Nanobody replacements against the flagellar protein FliT

The target is FliT from Aneurinibacillus aneurinilyticus, and the binder is a 123-residue nanobody. All structures and outcomes here are computed, and none has been tested in the laboratory.

Target sequence: MNDHVDKKQLLLSMKEETSAQLHAVHAENVDEFLHRVEKCERITKLIDQLDSMGNKSEPAEEKEIKHIIKDILELREQITPLLEPLREKLRQRSVIERKQTIIHQGYGEEDTYHPSIFFDKKN

Starting nanobody: QVQLQESGGGLVQPGGSLRLSCAASGDISSIRAVGWYRQAPGHQRELVAVKLRLNYDKYTESVKGRFTISRDNARKMVYLQMNSLKPEDTAVYYCNASPDMFFGSPLDGNNYWGQGTQVTVSS

Predicted complex (target, then binder):
Amino acid sequence: MNDHVDKKQLLLSMKEETSAQLHAVHAENVDEFLHRVEKCERITKLIDQLDSMGNKSEPAEEKEIKHIIKDILELREQITPLLEPLREKLRQRSVIERKQTIIHQGYGEEDTYHPSIFFDKKN
Amino acid sequence: QVQLQESGGGLVQPGGSLRLSCAASGDISSIRAVGWYRQAPGHQRELVAVKLRLNYDKYTESVKGRFTISRDNARKMVYLQMNSLKPEDTAVYYCNASPDMFFGSPLDGNNYWGQGTQVTVSS
Repeated sequence: MNDHVDKKQLLLSMKEETSAQLHAVHAENVDEFLHRVEKCERITKLIDQLDSMGNKSEPAEEKEIKHIIKDILELREQITPLLEPLREKLRQRSVIERKQTIIHQGYGEEDTYHPSIFFDKKN
Repeated sequence: QVQLQESGGGLVQPGGSLRLSCAASGDISSIRAVGWYRQAPGHQRELVAVKLRLNYDKYTESVKGRFTISRDNARKMVYLQMNSLKPEDTAVYYCNASPDMFFGSPLDGNNYWGQGTQVTVSS
């Protein structure tokens, strides 16, 4: 069993999946975009698990990690404005996916999807 | 649910300092990133500083070396120390908090925002 999945490798995978998000949004491929967002969410949980275990990175690796984080943030800045014309389409697809999950559980309560992808709340 | 309230704004002379505070109430255990935005009259809201749980701080170029973001989880506080203030720093400053590891999930629309605090730098 390999216990040596480290934080740098997880963040490199996050960057790769975030790049795939940008590509999907450029292609207006909503299903691919949502698929890649799910992969990023799973990577986030793995990073949380590593942090809870007290794993520490070496100083040189921390510098590399910071460069990867910077790259991910830059990709996110490019994705956000491209989502605007797709927001209703993304909202509809996310609702369908949640309904399919609830039906699989066998007792049919329909959850209302909260549309986090449409708008950062500001005034 | 998280609620944010800023304080510490005011009128200050050029070259002066202010420390903005942002008090969080509610369950902050899920918050992975915090930040400050500002909006000057006639301009779009812009990111000023972000602090990720990943030990990564980012600043907009015009404030680098002058502003410092910090977070006190025990007190549920976020701070923005602003030194060497300039007239162009005049704006309403908003605190922001996100459950997303990279600040602003494309699917989670629940970034939490404060009401804003006015900072005015004039002689």

Numbering runs sequentially along each chain, without an antibody scheme. The nanobody lies against FliT's helices. Its CDR3 loop sets Phe102 among the target's Leu11, Met14, Ile69, Ile72 and Leu73, with Met101, Pro106 and Leu107 making further nonpolar contacts. CDR2 meets the stretch from Lys66 to Leu73. Binder residues Arg32, Lys58 and Asp100 form salt bridges with target Asp48, Glu77 and Arg76, respectively.

Each mutant is built on, and compared with, the baseline, meaning the best design so far. Replacements are always in the nanobody.

1. Ser30 in CDR1 has no consistent contact with FliT. What does p.Ser30Asn do? Prediction: The mutant is a better predicted binder and becomes the baseline. Asn30 makes no consistent contact either, so the contacts do not explain the gain.

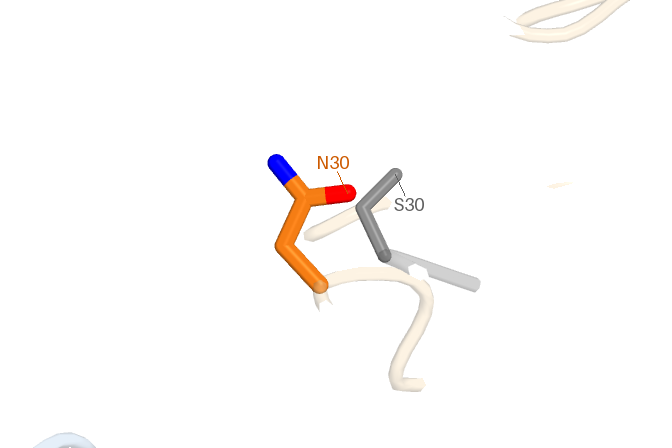
The p.Ser30Asn site has no target residue close enough to draw; close-ups show old side chains in gray, new ones in orange and target residues in blue. Throughout, dashed lines are the polar contacts of just the one model drawn; some don't hold up in repeat predictions, and the text doesn't count them.

2. Arg32 in CDR1 touches target Thr44 and pairs with Asp48, while Pro106 in CDR3 rests against target Phe33 and Arg76. How do p.Arg32Tyr and p.Pro106Ile fare together? Prediction: They bring a large predicted loss. Tyr32 still touches Thr44 and hydrogen-bonds to Asp48. Ile106 adds target Leu83 to proline's contacts, and binder Phe103 gains a backbone hydrogen bond to Arg76. Losing the charge pair may outweigh these additions, but neither replacement is isolated.

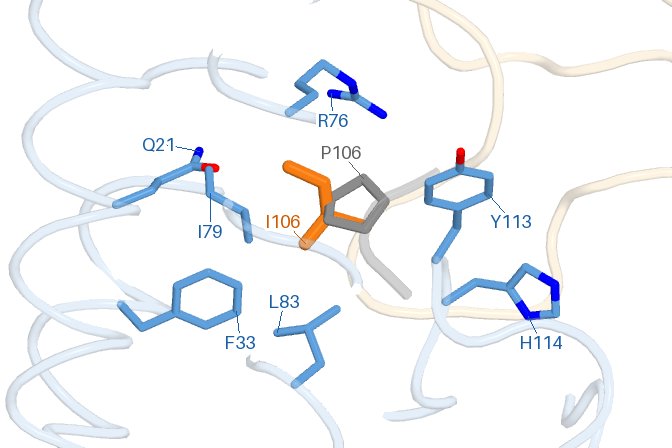
The p.Pro106Ile site with target Phe33, Arg76, Ile79 and Leu83.

3. Asp108 in CDR3 forms a salt bridge with target Arg87. What follows from p.Asp108Leu? Prediction: This is a much poorer predicted binder. The nanobody shifts, Leu108 meets target Val37 and Glu41, and binder Phe102 touches target Leu11. The new packing apparently cannot make up for the lost charge pair.

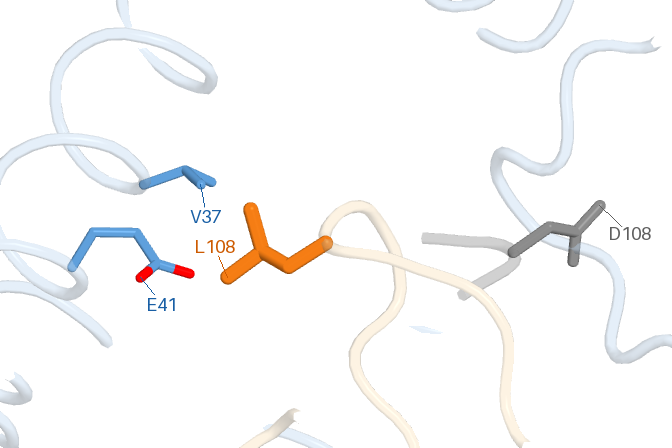
The p.Asp108Leu site with target Val37 and Glu41, the old binder laid onto the new pose.

4. Phe102 in CDR3 nestles among target Met14, Ile69, Ile72, Leu73 and Arg76. What is the effect of adding a hydroxyl with p.Phe102Tyr? Prediction: Predicted binding falls sharply, and the nanobody can no longer be placed reliably. This largely nonpolar pocket probably lacks the room or the hydrogen-bond partner that a buried hydroxyl needs.

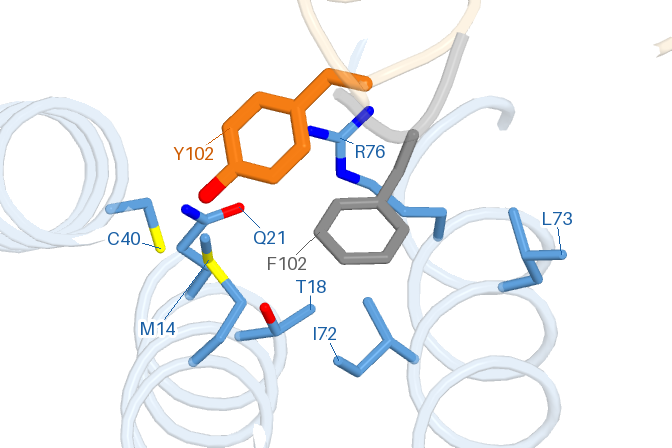
The p.Phe102Tyr site, laid onto the earlier pose, with target Met14, Ile72, Leu73 and Arg76.

5. Arg32 contacts target Thr44 and Asp48, and Met101 in CDR3 lies against Thr44 and Ile47. What happens with p.Arg32Ser plus p.Met101Val? Prediction: The predicted loss is large, and no dependable binding arrangement emerges. Shortening both side chains plausibly uncovers Thr44 and breaks the salt bridge, though their shares cannot be separated.

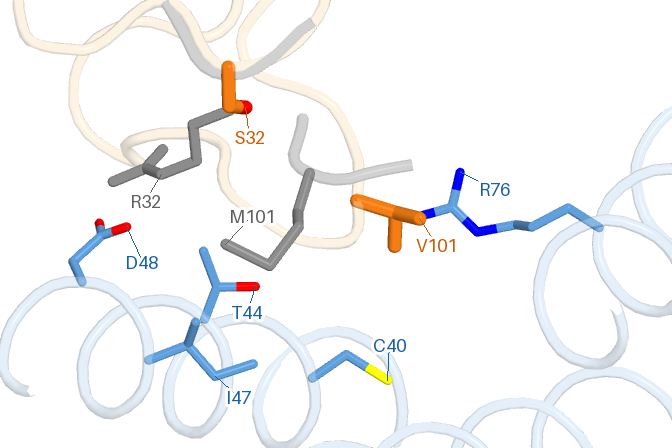
The p.Arg32Ser and p.Met101Val sites, laid onto the earlier pose, with target Thr44, Ile47 and Asp48.

6. Pro99 in CDR3 makes no lasting contact with the target. How does p.Pro99Gln compare? Prediction: It yields a predicted gain and is carried forward. Gln99 also lacks a lasting contact. Removing proline's backbone constraint might help the loop settle, but the contacts offer no explanation.

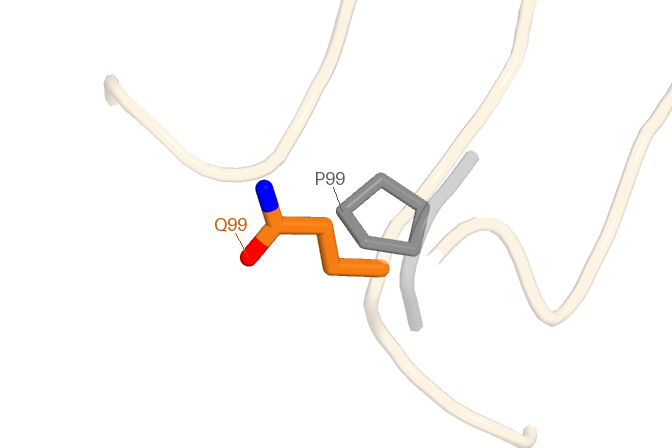
The p.Pro99Gln site, with no target residue near enough to draw.

7. Tyr56 in CDR2 spans target Lys66, Ile69, Lys70 and Leu73. What comes of p.Tyr56His? Prediction: The mutant is a far poorer predicted binder. His56 keeps only Ile69, and the nanobody moves, with binder Arg53 now pairing with target Asp51. The smaller, more polar ring probably covers too little of this helix face.

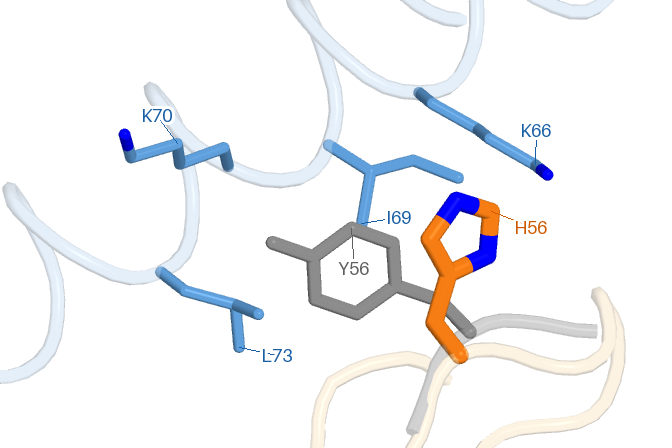
The p.Tyr56His site with target Lys66, Ile69, Lys70 and Leu73.

8. Asp100 in CDR3 pairs with target Arg76, and its neighbor Met101 touches Thr44 and Ile47. What do p.Asp100Trp and p.Met101Ala do together? Prediction: A large predicted loss results, with the nanobody's position left uncertain. Tryptophan swaps a complementary charge for bulk, and alanine removes most of a packing side chain. Either could be responsible.

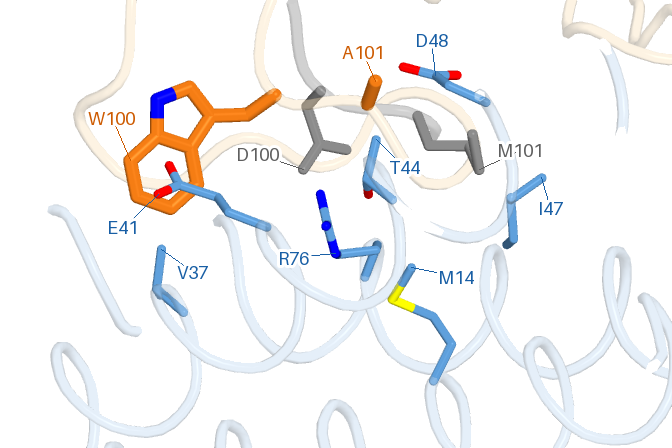
The p.Asp100Trp and p.Met101Ala sites, laid onto the earlier pose, with target Thr44, Ile47 and Arg76.

9. Tyr56 lies across target Lys66, Ile69, Lys70 and Leu73. How does the aliphatic replacement p.Tyr56Ile fare? Prediction: It is a poorer predicted binder. Ile56 reaches only Lys66 and Ile69, the nanobody shifts, and binder Leu54 loses its contact with Ile69. Together with the histidine result, this suggests that the site rewards tyrosine's breadth.

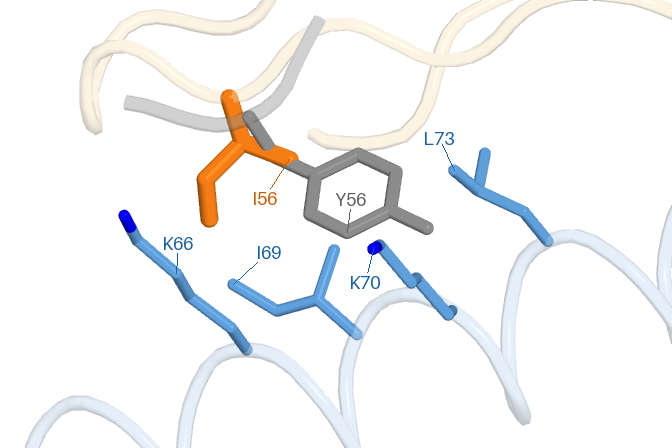
The p.Tyr56Ile site with target Lys66, Ile69, Lys70 and Leu73.

10. Leu52 in CDR2 only grazes target Ile69 and Leu73 in the baseline. Does the isomeric swap p.Leu52Ile matter? Prediction: There is a predicted loss. Ile52 brushes Ile69 alone, and binder Tyr56 loses target Lys66, although binder Arg53 pairs with Asp51 and the Phe103 backbone bonds to Arg76. Branching closer to the backbone may disturb how CDR2 sits.

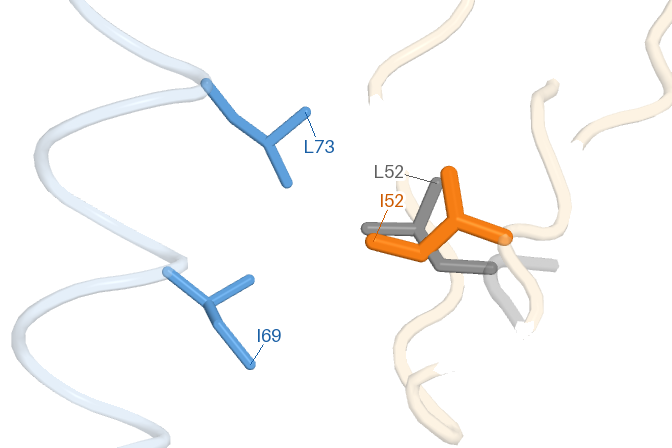
The p.Leu52Ile site with target Ile69 and Leu73.

11. Leu54 in CDR2 leans on target Ile69. What results from p.Leu54Ser? Prediction: Predicted binding weakens. The nanobody repositions, with Ser54 just reaching target Asp120 and binder Ala24 and Ile28 meeting Phe118 in FliT's C-terminal stretch. Ile28 also makes a backbone hydrogen bond to target Ser116. These contacts seem a poor trade for nonpolar cover over Ile69.

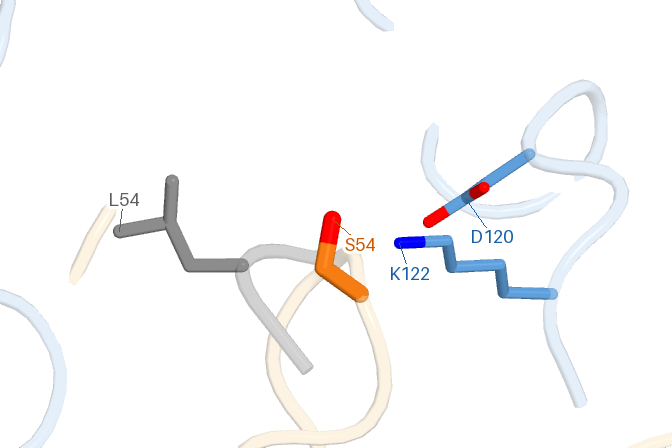
The p.Leu54Ser site with target Asp120 and Lys122, the old binder laid onto the new pose.

12. In CDR3, Phe103 makes slight contact with target Arg76, as Asn110 does with Glu41. How do p.Phe103Gly and p.Asn110Arg fare together? Prediction: The pair gives a predicted gain, and both join the baseline. Gly103 hydrogen-bonds to Arg76 through its backbone, Arg110 forms a salt bridge with Glu41, and binder Lys58 gains contact with target Leu73. Added loop flexibility and a matched charge could both help, but neither replacement is tested alone.

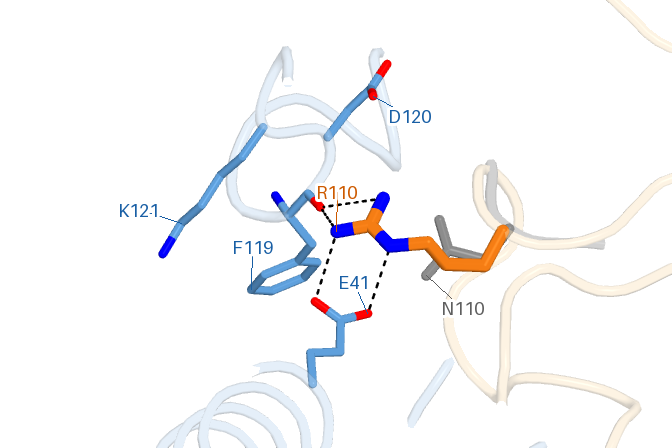
The p.Asn110Arg site with target Glu41, Phe119, Asp120 and Lys121.

13. Ile28 in CDR1 has no regular target contact, and Asn55 in CDR2 skims target Lys66. What do p.Ile28Thr and p.Asn55Asp change? Prediction: Predicted binding is about level, so the baseline stays. The nanobody shifts, and Thr28 meets target Ser116 and Phe118, while Asp55 still only skims Lys66. Binder Val34 picks up Phe118, and Arg53 picks up Asp51 and Pro115. Once more, reaching the C-terminal stretch brings no evident net benefit.

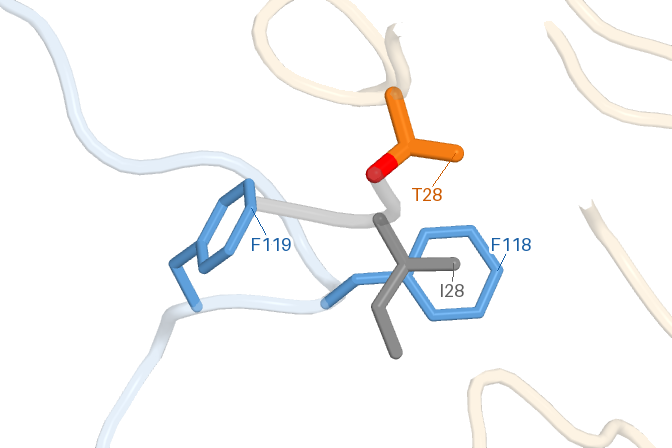
The p.Ile28Thr site with target Phe118 and Phe119.

14. Tyr56 covers target Lys66, Ile69, Lys70 and Leu73, and Asp100 pairs with Arg76. What is the effect of p.Tyr56Gly with p.Asp100Arg? Prediction: The mutant is a much poorer predicted binder, with no trustworthy placement on FliT. Glycine removes the ring, and arginine would face a like charge. Both probably hurt, although only position 56 has been varied alone.

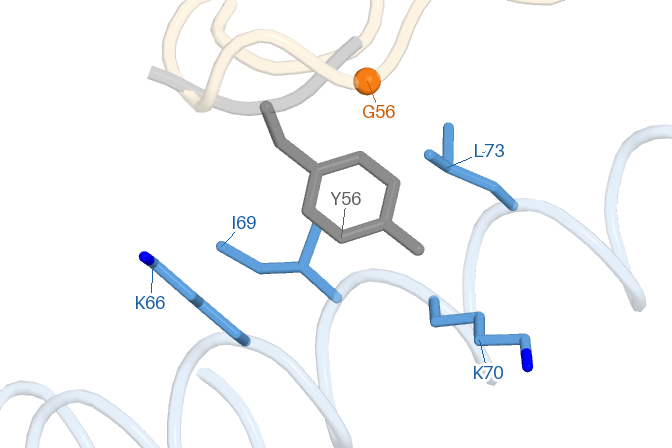
The p.Tyr56Gly site with target Lys66, Ile69, Lys70 and Leu73.

15. Met101 rests against target Thr44 and Ile47. What does p.Met101Leu do? Prediction: There is essentially no predicted change, and methionine is retained. Leu101 keeps both contacts, suggesting that a nonpolar side chain of similar size serves as well.

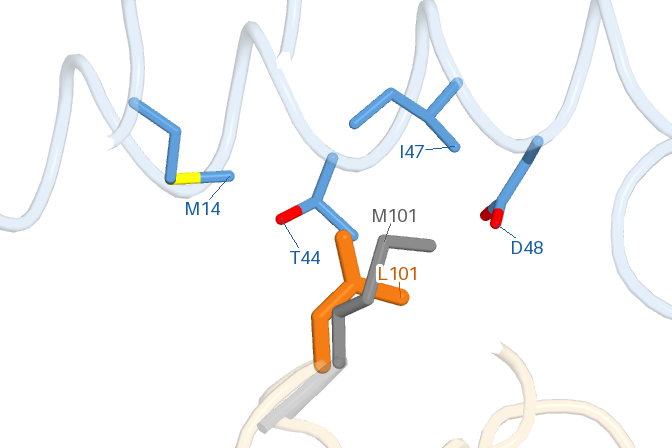
The p.Met101Leu site with target Met14, Thr44, Ile47 and Asp48.

16. Pro106 now touches target Phe33. How does p.Pro106Leu compare? Prediction: The mutant and the baseline are predicted to bind about equally, and proline stays. Leu106 keeps Phe33, and both it and binder Phe102 gain contact with Arg76. Proline's ring thus appears dispensable, which casts more suspicion on p.Arg32Tyr in mutant 2, although isoleucine may behave differently from leucine.

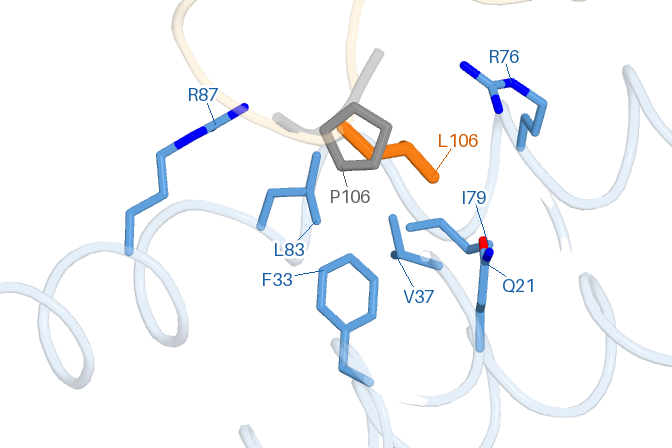
The p.Pro106Leu site with target Phe33, Val37, Arg76 and Leu83.

The best design overall is mutant 12, which carries p.Ser30Asn, p.Pro99Gln, p.Phe103Gly and p.Asn110Arg. It is a far better predicted binder than the starting nanobody, and its interface is modelled with confidence.

Final nanobody: QVQLQESGGGLVQPGGSLRLSCAASGDISNIRAVGWYRQAPGHQRELVAVKLRLNYDKYTESVKGRFTISRDNARKMVYLQMNSLKPEDTAVYYCNASQDMFGGSPLDGRNYWGQGTQVTVSS

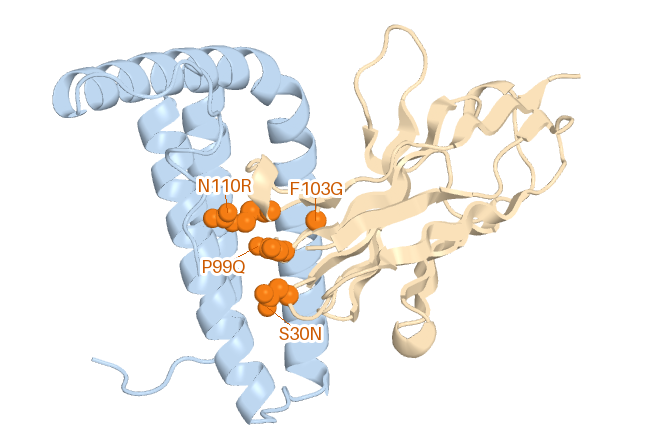
The final complex, with FliT in pale blue, the nanobody in pale orange and side chains that differ from the start as orange spheres.

The predictions favor a closely fitted nonpolar center. That means phenylalanine at binder position 102 among target Met14, Ile69, Ile72 and Leu73, tyrosine at 56 across the Lys66 to Leu73 face, and leucines at 52 and 54 near Ile69. Position 101 accepts methionine or leucine against target Thr44 and Ile47, and position 106 accepts proline or leucine against Phe33.

Around that center, they favor complementary charges: binder Arg32 with target Asp48, Lys58 with Glu77, Asp100 with Arg76, and Arg110 with Glu41. The evidence for positions 32, 100 and 110 comes only from paired replacements, and 58 is never varied. Asp108 is worth keeping too, although its salt bridge with target Arg87 is not among the final contacts. The backbones of Gly103 and Gly104 add hydrogen bonds to target Arg76, while Asn30 and Gln99 are favored without any consistent contact.

The predictions argue against a hydroxyl on the ring at 102, smaller side chains at 54 or 56, isoleucine at 52, and giving up salt bridges for extra packing.